User: How does this nanobody sit on its target, a nuclear transport factor 2 family protein from Ulvibacterium?

Target: MKNNNLVVFLYFLCTVGCTFCNAQDPDDKSLIETIITECYLEPLYLNGNLDKIKEGFHKEFTMYVLYKGEFYATSRAKWIENIKATRSRNLPQKNYSWQFKIIDHEGQTAVVKLCINEEGNLKYIDYLTLYKFQDGWKVITKQFSMF

Starting nanobody: EVQLLESGGGLVQAGDSLRLSCAASGRTEFIAEMGWFRQAPGKEREFVAAILWRSGRTYYADSVKGRFTISRDNAKNTVYLQMNSLKPEDTAIYYCAAEDVMLRAYGQSEDKYQYWGQGTQVTVSS

The predicted pose of the binder on its target:
């Protein structure tokens, strides 16, 4: 009885270890793409609902900016404030489009590369990092290049 | 938003000195650069001086080099323009301007500076 429980426990650990390869889950790529589309790209570039950003971006999210050799970091809250400030300037709406170049995930971790075009010209290259939390995938960092 | 408030303008004689101030308030964390421009009656607005906010590197228009000095006080979010050896040709409305790295990165404007003050008059009589 006790020896059988030990053997079952060892088999369970081995079996559990083999089933932790979440990189084979076919739905994670689609979930990541949906979160980024609905909670980032549509709110920002299609003048959508900025409250969606709080659904797709973790509260500890950080955006990094390198500009004229100077390094900046901004929180999710500050980033949303800046988007609102931009909208209040009533600039003409421009046409944006995007492509997902890389969606790479392993277990609970992901990296996404985006190309964002403004009026048909490359404007930004984004690199996003994500974790999968109990309530879904969330973006935790953004770095980008501006062209 | 960032708001810019100029002060220190006035009427002075040729050869005098004057110091302009520009206080930035609001969401100032991402100011990358602040500068001074001027516009004389009937003239185009022209660059005077600028300072990179974090490094403190400065640059000047040729017409003011050696006479004007731009500086900053990071604690007060304030930039200064010390104007020495003033000439009648320096008579203009002086505008403070700021570049915000976040609006530059996500703004749809090609303009380098996103924020402008209301201006302060400097008049230099001969």
């Amino acid at each position: 009885m006790k020896n059988n429980n030990l053997v079952v426990f060892l088999y369970f650990l081995c079996t559990v270890g083999c089933t932790f390869c979440n990189a084979q889950d076919p739905d994670d790529k689609s979930l990541i793409e949906t979160i980024i589309t609905e909670c980032y790209l549509e709110p920002l570039y299609l003048n959508g609902n900025l409250d969606k950003i709080k659904e797709g971006f973790h509260k500890e999210f950080t955006m990094y900016v390198l500009y004229k050799g100077e390094f900046y970091a901004t929180s999710r809250a500050k980033w949303i404030e800046n988007i609102k400030a931009t909208r209040s300037r009533n600039l003409p709406q421009k046409n944006y489009s995007w492509q997902f170049k890389i969606i790479d995930h392993e277990g609970q971790t992901a990296v996404v590369k985006l190309c964002i075009n403004e009026e048909g010209n490359l404007k930004y290259i984004d690199y996003l990092t994500l974790y999968k939390f109990q309530d879904g995938w969330k973006v935790i960092t953004k770095q980008f290049s501006m062209f | 938003e960032v708001q810019l408030l100029e002060s220190g303008g006035g009427l002075v004689q040729a050869g005098d000195s004057l110091r302009l101030s520009c206080a930035a308030s609001g969401r100032t964390e991402f100011i990358a650069e602040m500068g001074w421009f001027r516009q004389a009656p009937g003239k185009e607005r022209e660059f005077v001086a600028a300072i990179l906010w974090r490094s403190g590197r400065t640059y000047y228009a040729d017409s003011v080099k050696g006479r004007f000095t731009i500086s900053r006080d990071n604690a007060k979010n304030t930039v200064y323009l010390q104007m020495n050896s003033l000439k009648p040709e320096d008579t203009a409305i002086y505008y403070c301007a700021a570049e915000d790295v976040m609006l530059r990165a996500y703004g749809q404007s090609e303009d380098k500076y996103q924020y402008w003050g209301q201006g302060t008059q400097v008049t230099v009589s001969s």

Model: Mainly through CDR3, whose M102, A105 and Y106 meet a hydrophobic patch around target M63 and F144. CDR1 and CDR2 lie along target Y67 to T74. Numbering is sequential along each chain, not an antibody scheme. All structures and effects on binding are computed rather than measured.

User: The first trial is Y106F+G107A. Binder Y106 contacts target M63 and F144 and hydrogen-bonds to K142, while G107 grazes target T86. Does this reduce affinity?

Model: No, predicted affinity is about unchanged, so the start remains the running best. F106 trades the hydrogen bond for contact with target W79, and A107 touches little. The hydroxyl seems dispensable.

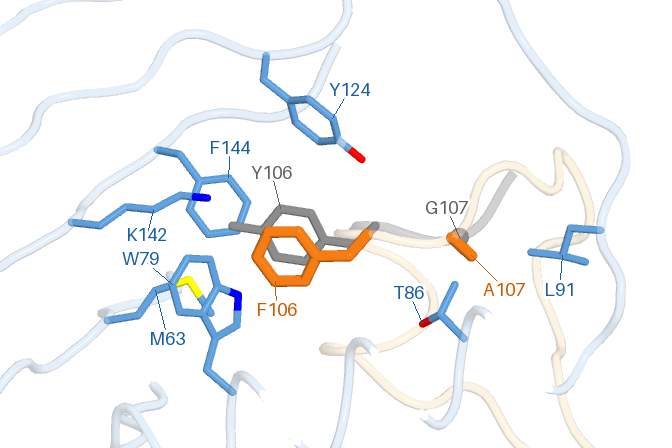
Y106F+G107A near target M63, W79, K142 and F144, with old side chains gray, new ones orange and target residues blue. Dashes in these pictures mark polar contacts in a single prediction; the discussion ignores those that don't recur across predictions.

User: Binder M102 contacts target M63, T74 and N82, and Q108 meets target L91 and K94. Does M102F+Y106S+Q108W bind more tightly or more loosely?

Model: More tightly, by prediction, and it becomes the running best. F102 spreads across target M63, V65 and Y72 to T74. S106 hydrogen-bonds to target W79 and T86, and W108 rests on target T86, R89 and L91. The rings may bury more surface, but this trial cannot apportion credit.

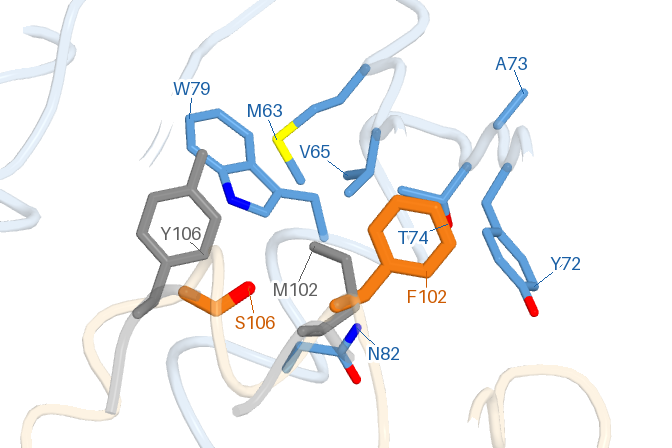
Y106S and M102F among target M63, V65, Y72, T74, W79 and N82.

User: Binder A32 sits against target Y67 and Y72. Verdict on A32G?

Model: Detrimental, as modelled. Glycine only brushes Y72, and the pose shifts. The methyl group probably helps seat CDR1 against the two rings.

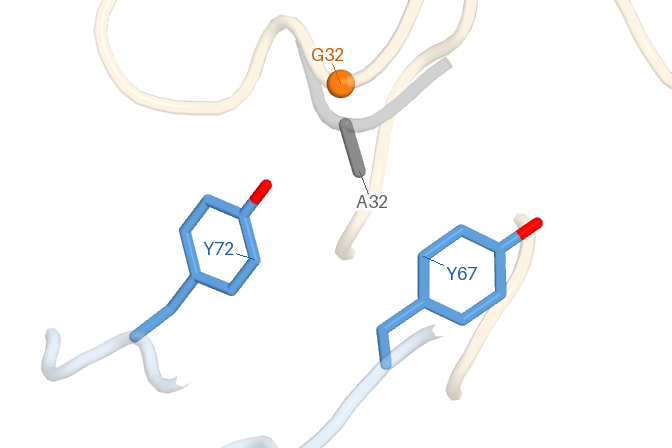
A32G beside target Y67 and Y72.

User: Besides its hydrogen bonds, binder S106 contacts target N82 and I83. Would S106Y outcompete the running best?

Model: No, it is predicted to lose. Tyrosine reaches target L44 and W79 but gives up both hydrogen bonds, suggesting that serine suits this version of the loop.

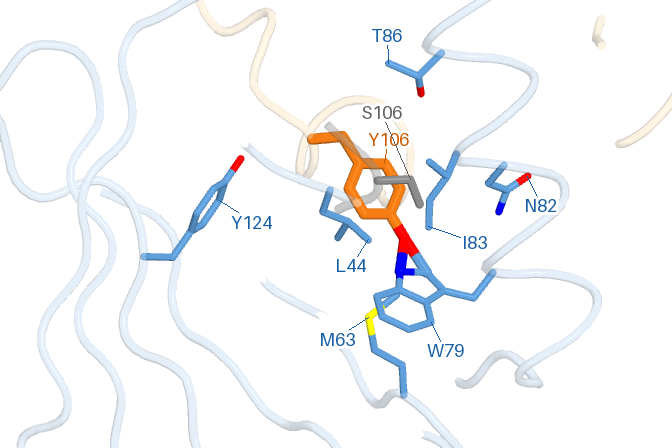
S106Y among target L44, W79, N82, I83 and T86.

User: Binder S55 hydrogen-bonds to target E70, while F102 and W108 cover the patches around target V65 and L91. If built, would S55R+F102M+W108S beat the running best?

Model: Probably not; it is expected to fall short. R55 forms a salt bridge with target E70, but M102 loses target M63 and A73, and S108 keeps only target T86. Lost aromatic packing may outweigh the new charge pair.

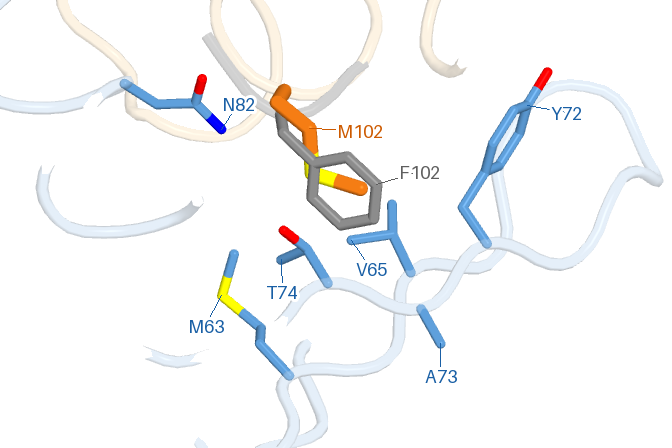
F102M against target M63, V65, Y72, A73 and T74.

User: Binder W53 only skims target E70. Does W53L reduce affinity?

Model: No, computed affinity holds about steady, and the running best stays. Leucine finds no stable contact, so this position probably contributes little.

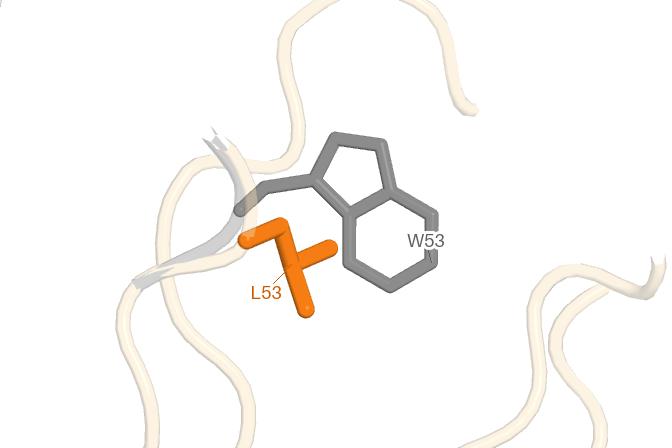
W53L, with no target residue close enough to draw.

User: Binder E99 leans on target Y67. Is E99D tighter or looser?

Model: Looser, in the prediction. D99 keeps that contact and adds a hydrogen bond to Y67, while binder S106 loses its bond to target T86. The shorter side chain may tug the loop out of place.

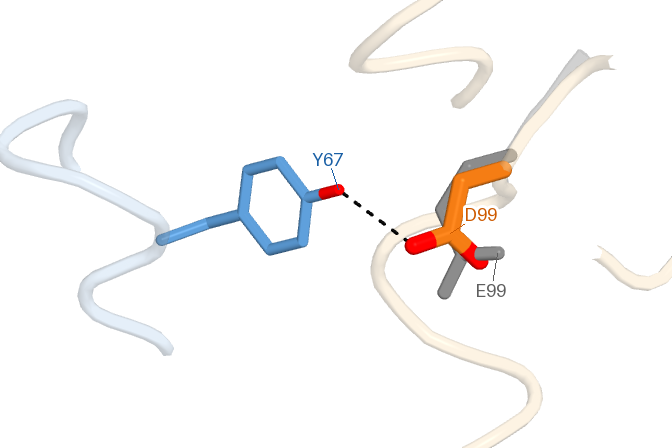
E99D beside target Y67.

User: Binder E29 and Y59 lightly touch target K78 and K68, respectively. Verdict on E29N+Y59V?

Model: Predicted to be detrimental. N29 still grazes K78, and V59 has no steady partner. These contacts don't explain the decline.

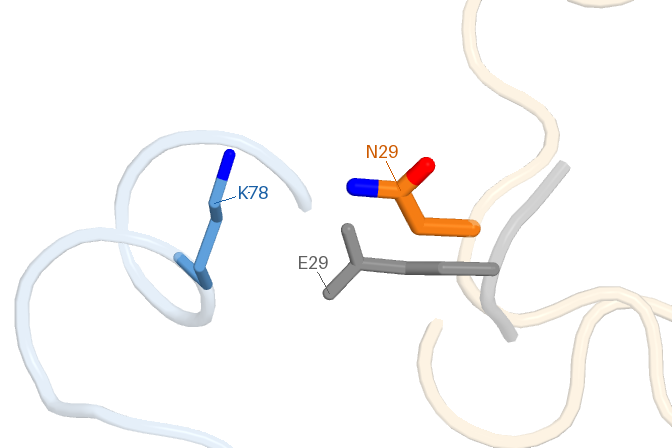
E29N near target K78.

User: Binder G107 brushes target L44 and T86. Would G107E outcompete the running best?

Model: No, it is expected to lose. Glutamate hardly engages target L44 and Y124, and binder S106 loses its packing against target N82 and I83. A charge probably fits poorly in these largely hydrophobic surroundings.

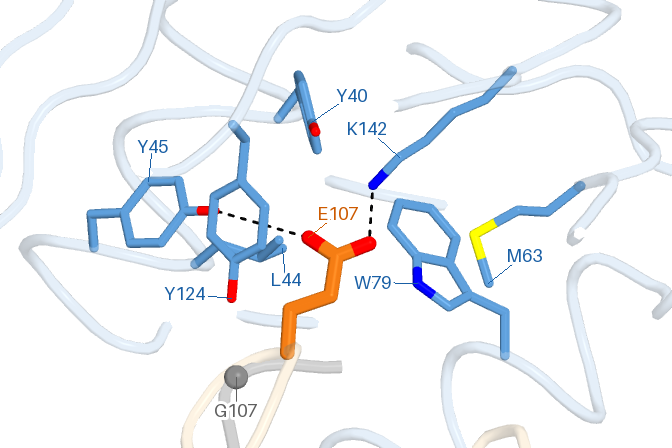
G107E among target L44, Y45, W79, Y124 and K142.

User: Binder S55 hydrogen-bonds to target E70, and S106 to target W79 and T86. Would S55D+S106R, once built, beat the running best?

Model: Probably not; it is predicted to fall far short. No reliable pose emerges. Aspartate might repel target E70, and arginine might crowd the space beside target W79, but neither mutation is isolated.

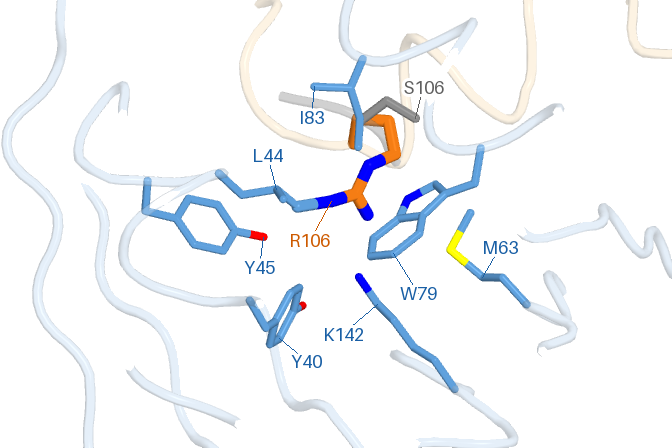
S106R with target L44, M63, W79, I83 and K142.

User: Binder L103 rests on target N82. Does L103W reduce affinity?

Model: No, it raises predicted affinity and joins the running best. W103 keeps N82 and extends to target A85 and R89. Its broad ring plausibly covers more of that helix face.

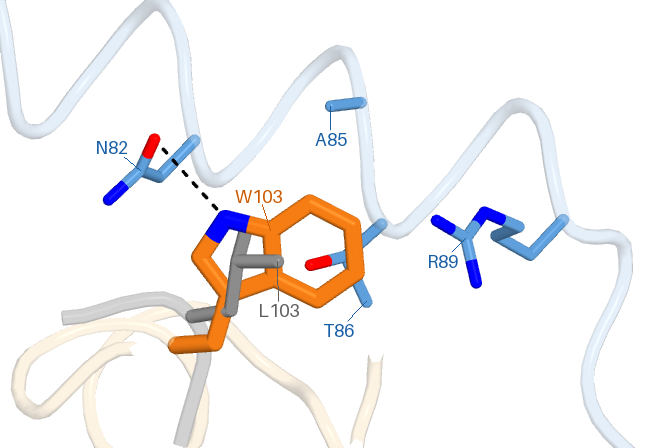
L103W along target N82, A85, T86 and R89.

User: Binder G107 now skims target L44, T86 and L91. Does G107P bind more tightly or more loosely?

Model: More loosely, as computed. Proline nestles against target L44, Y45 and Y96, but binder A105 loses its backbone hydrogen bond to target W79, and S106 leaves target N82 and I83. The rigid ring may distort the turn.

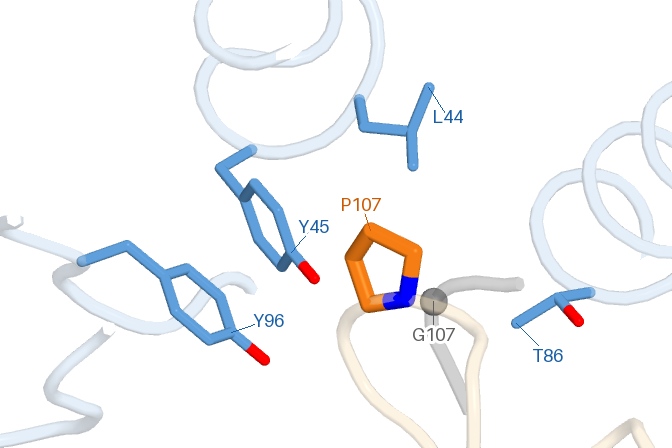
G107P among target L44, Y45, T86 and Y96.

User: Binder A32 still meets target Y67 and Y72. Verdict on A32F?

Model: Strongly detrimental, by prediction, with no trustworthy pose. Since glycine also loses, the space probably accommodates a methyl group but not a ring.

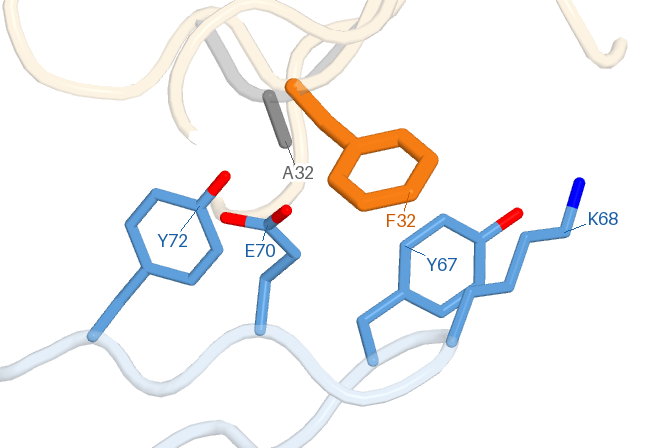
A32F with target Y67, K68, E70 and Y72.

User: Binder E33 hydrogen-bonds to target Y67 and pairs with K68, while W108 covers target T86, R89 and L91. Would E33W+W108N outcompete the running best?

Model: No, it is predicted to lose heavily. W33 merely grazes Y67, while N108 hydrogen-bonds to the target backbone at L91, P92 and K94. Those bonds apparently cannot replace the lost salt bridge and packing, though either mutation could dominate.

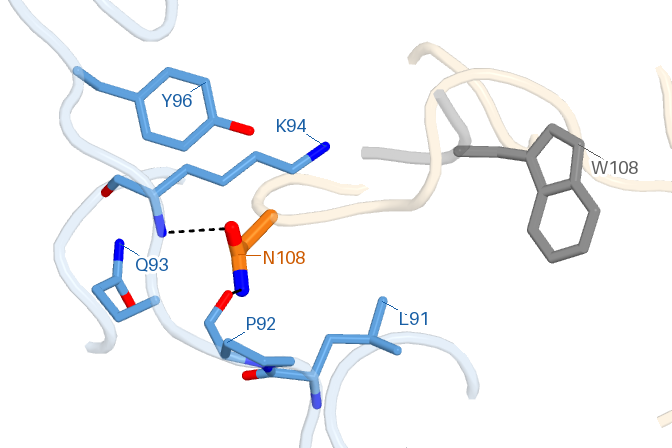
W108N near target L91, P92, Q93, K94 and Y96, with the old binder laid onto the new pose.

User: Binder A105 touches target M63 and F144, and its backbone bonds to target W79. If built, would A105F beat the running best?

Model: Probably not; its modelled binding is far weaker. F105 retains only F144, and binder S106 loses its bond to target T86. The ring likely keeps the loop from settling in.

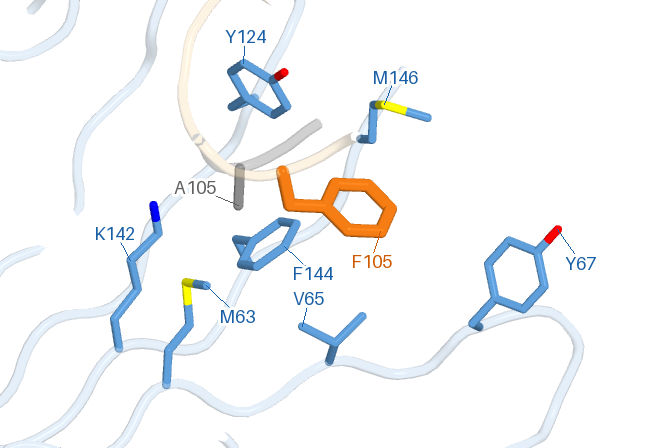
A105F among target M63, V65, Y124, F144 and M146.

User: Binder V101 contacts target V65, Y67 and Y72, and Y115 just reaches target R89. Does V101P+Y115F reduce affinity?

Model: No, predicted affinity rises, making this the running best. P101 keeps V65 and Y67, and F115 still grazes R89. Binder L52 gains target Y67, and W103 gains target T86. Proline may hold CDR3 in a favorable shape, but the two mutations' effects cannot be separated.

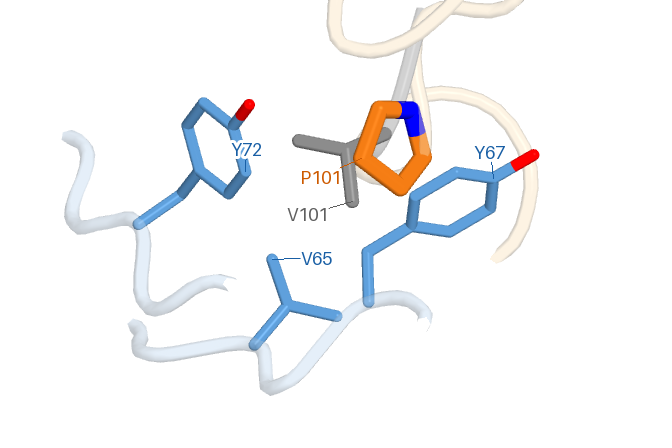
V101P beside target V65, Y67 and Y72.

User: Which design is best overall?

Model: The one carrying V101P+M102F+L103W+Y106S+Q108W+Y115F. It is predicted to bind far better than the start, with a confidently modelled interface.

Final nanobody: EVQLLESGGGLVQAGDSLRLSCAASGRTEFIAEMGWFRQAPGKEREFVAAILWRSGRTYYADSVKGRFTISRDNAKNTVYLQMNSLKPEDTAIYYCAAEDPFWRASGWSEDKYQFWGQGTQVTVSS

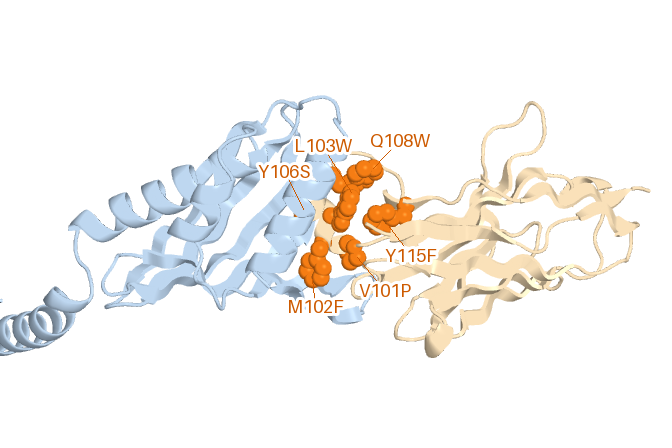
The final complex, with the target pale blue, the binder pale orange and side chains that differ from the start as orange spheres.

User: What does this target want from a binder?

Model: The predictions favor a CDR3 with aromatic residues flanking a compact turn. Binder F102 covers the target strands around M63, V65 and Y72, W103 follows the target helix from N82 to R89, and W108 reaches target L91. Of these, only W103 has its benefit isolated. Between the rings, the favored binder residues are small: A105, a hydrogen-bonding S106 and G107. Just before them, P101 sits against target V65 and Y67.

Around target Y67, K68 and E70, the predictions favor keeping binder A32 for close packing, E33 for its salt bridge, E99 over aspartate, and probably S55 for its hydrogen bonds. They disfavor bulk at binder 32, 105 and 106, glycine at 32, and glutamate or proline at 107. A mutation that gains contacts can still weaken predicted binding when its neighbors lose theirs.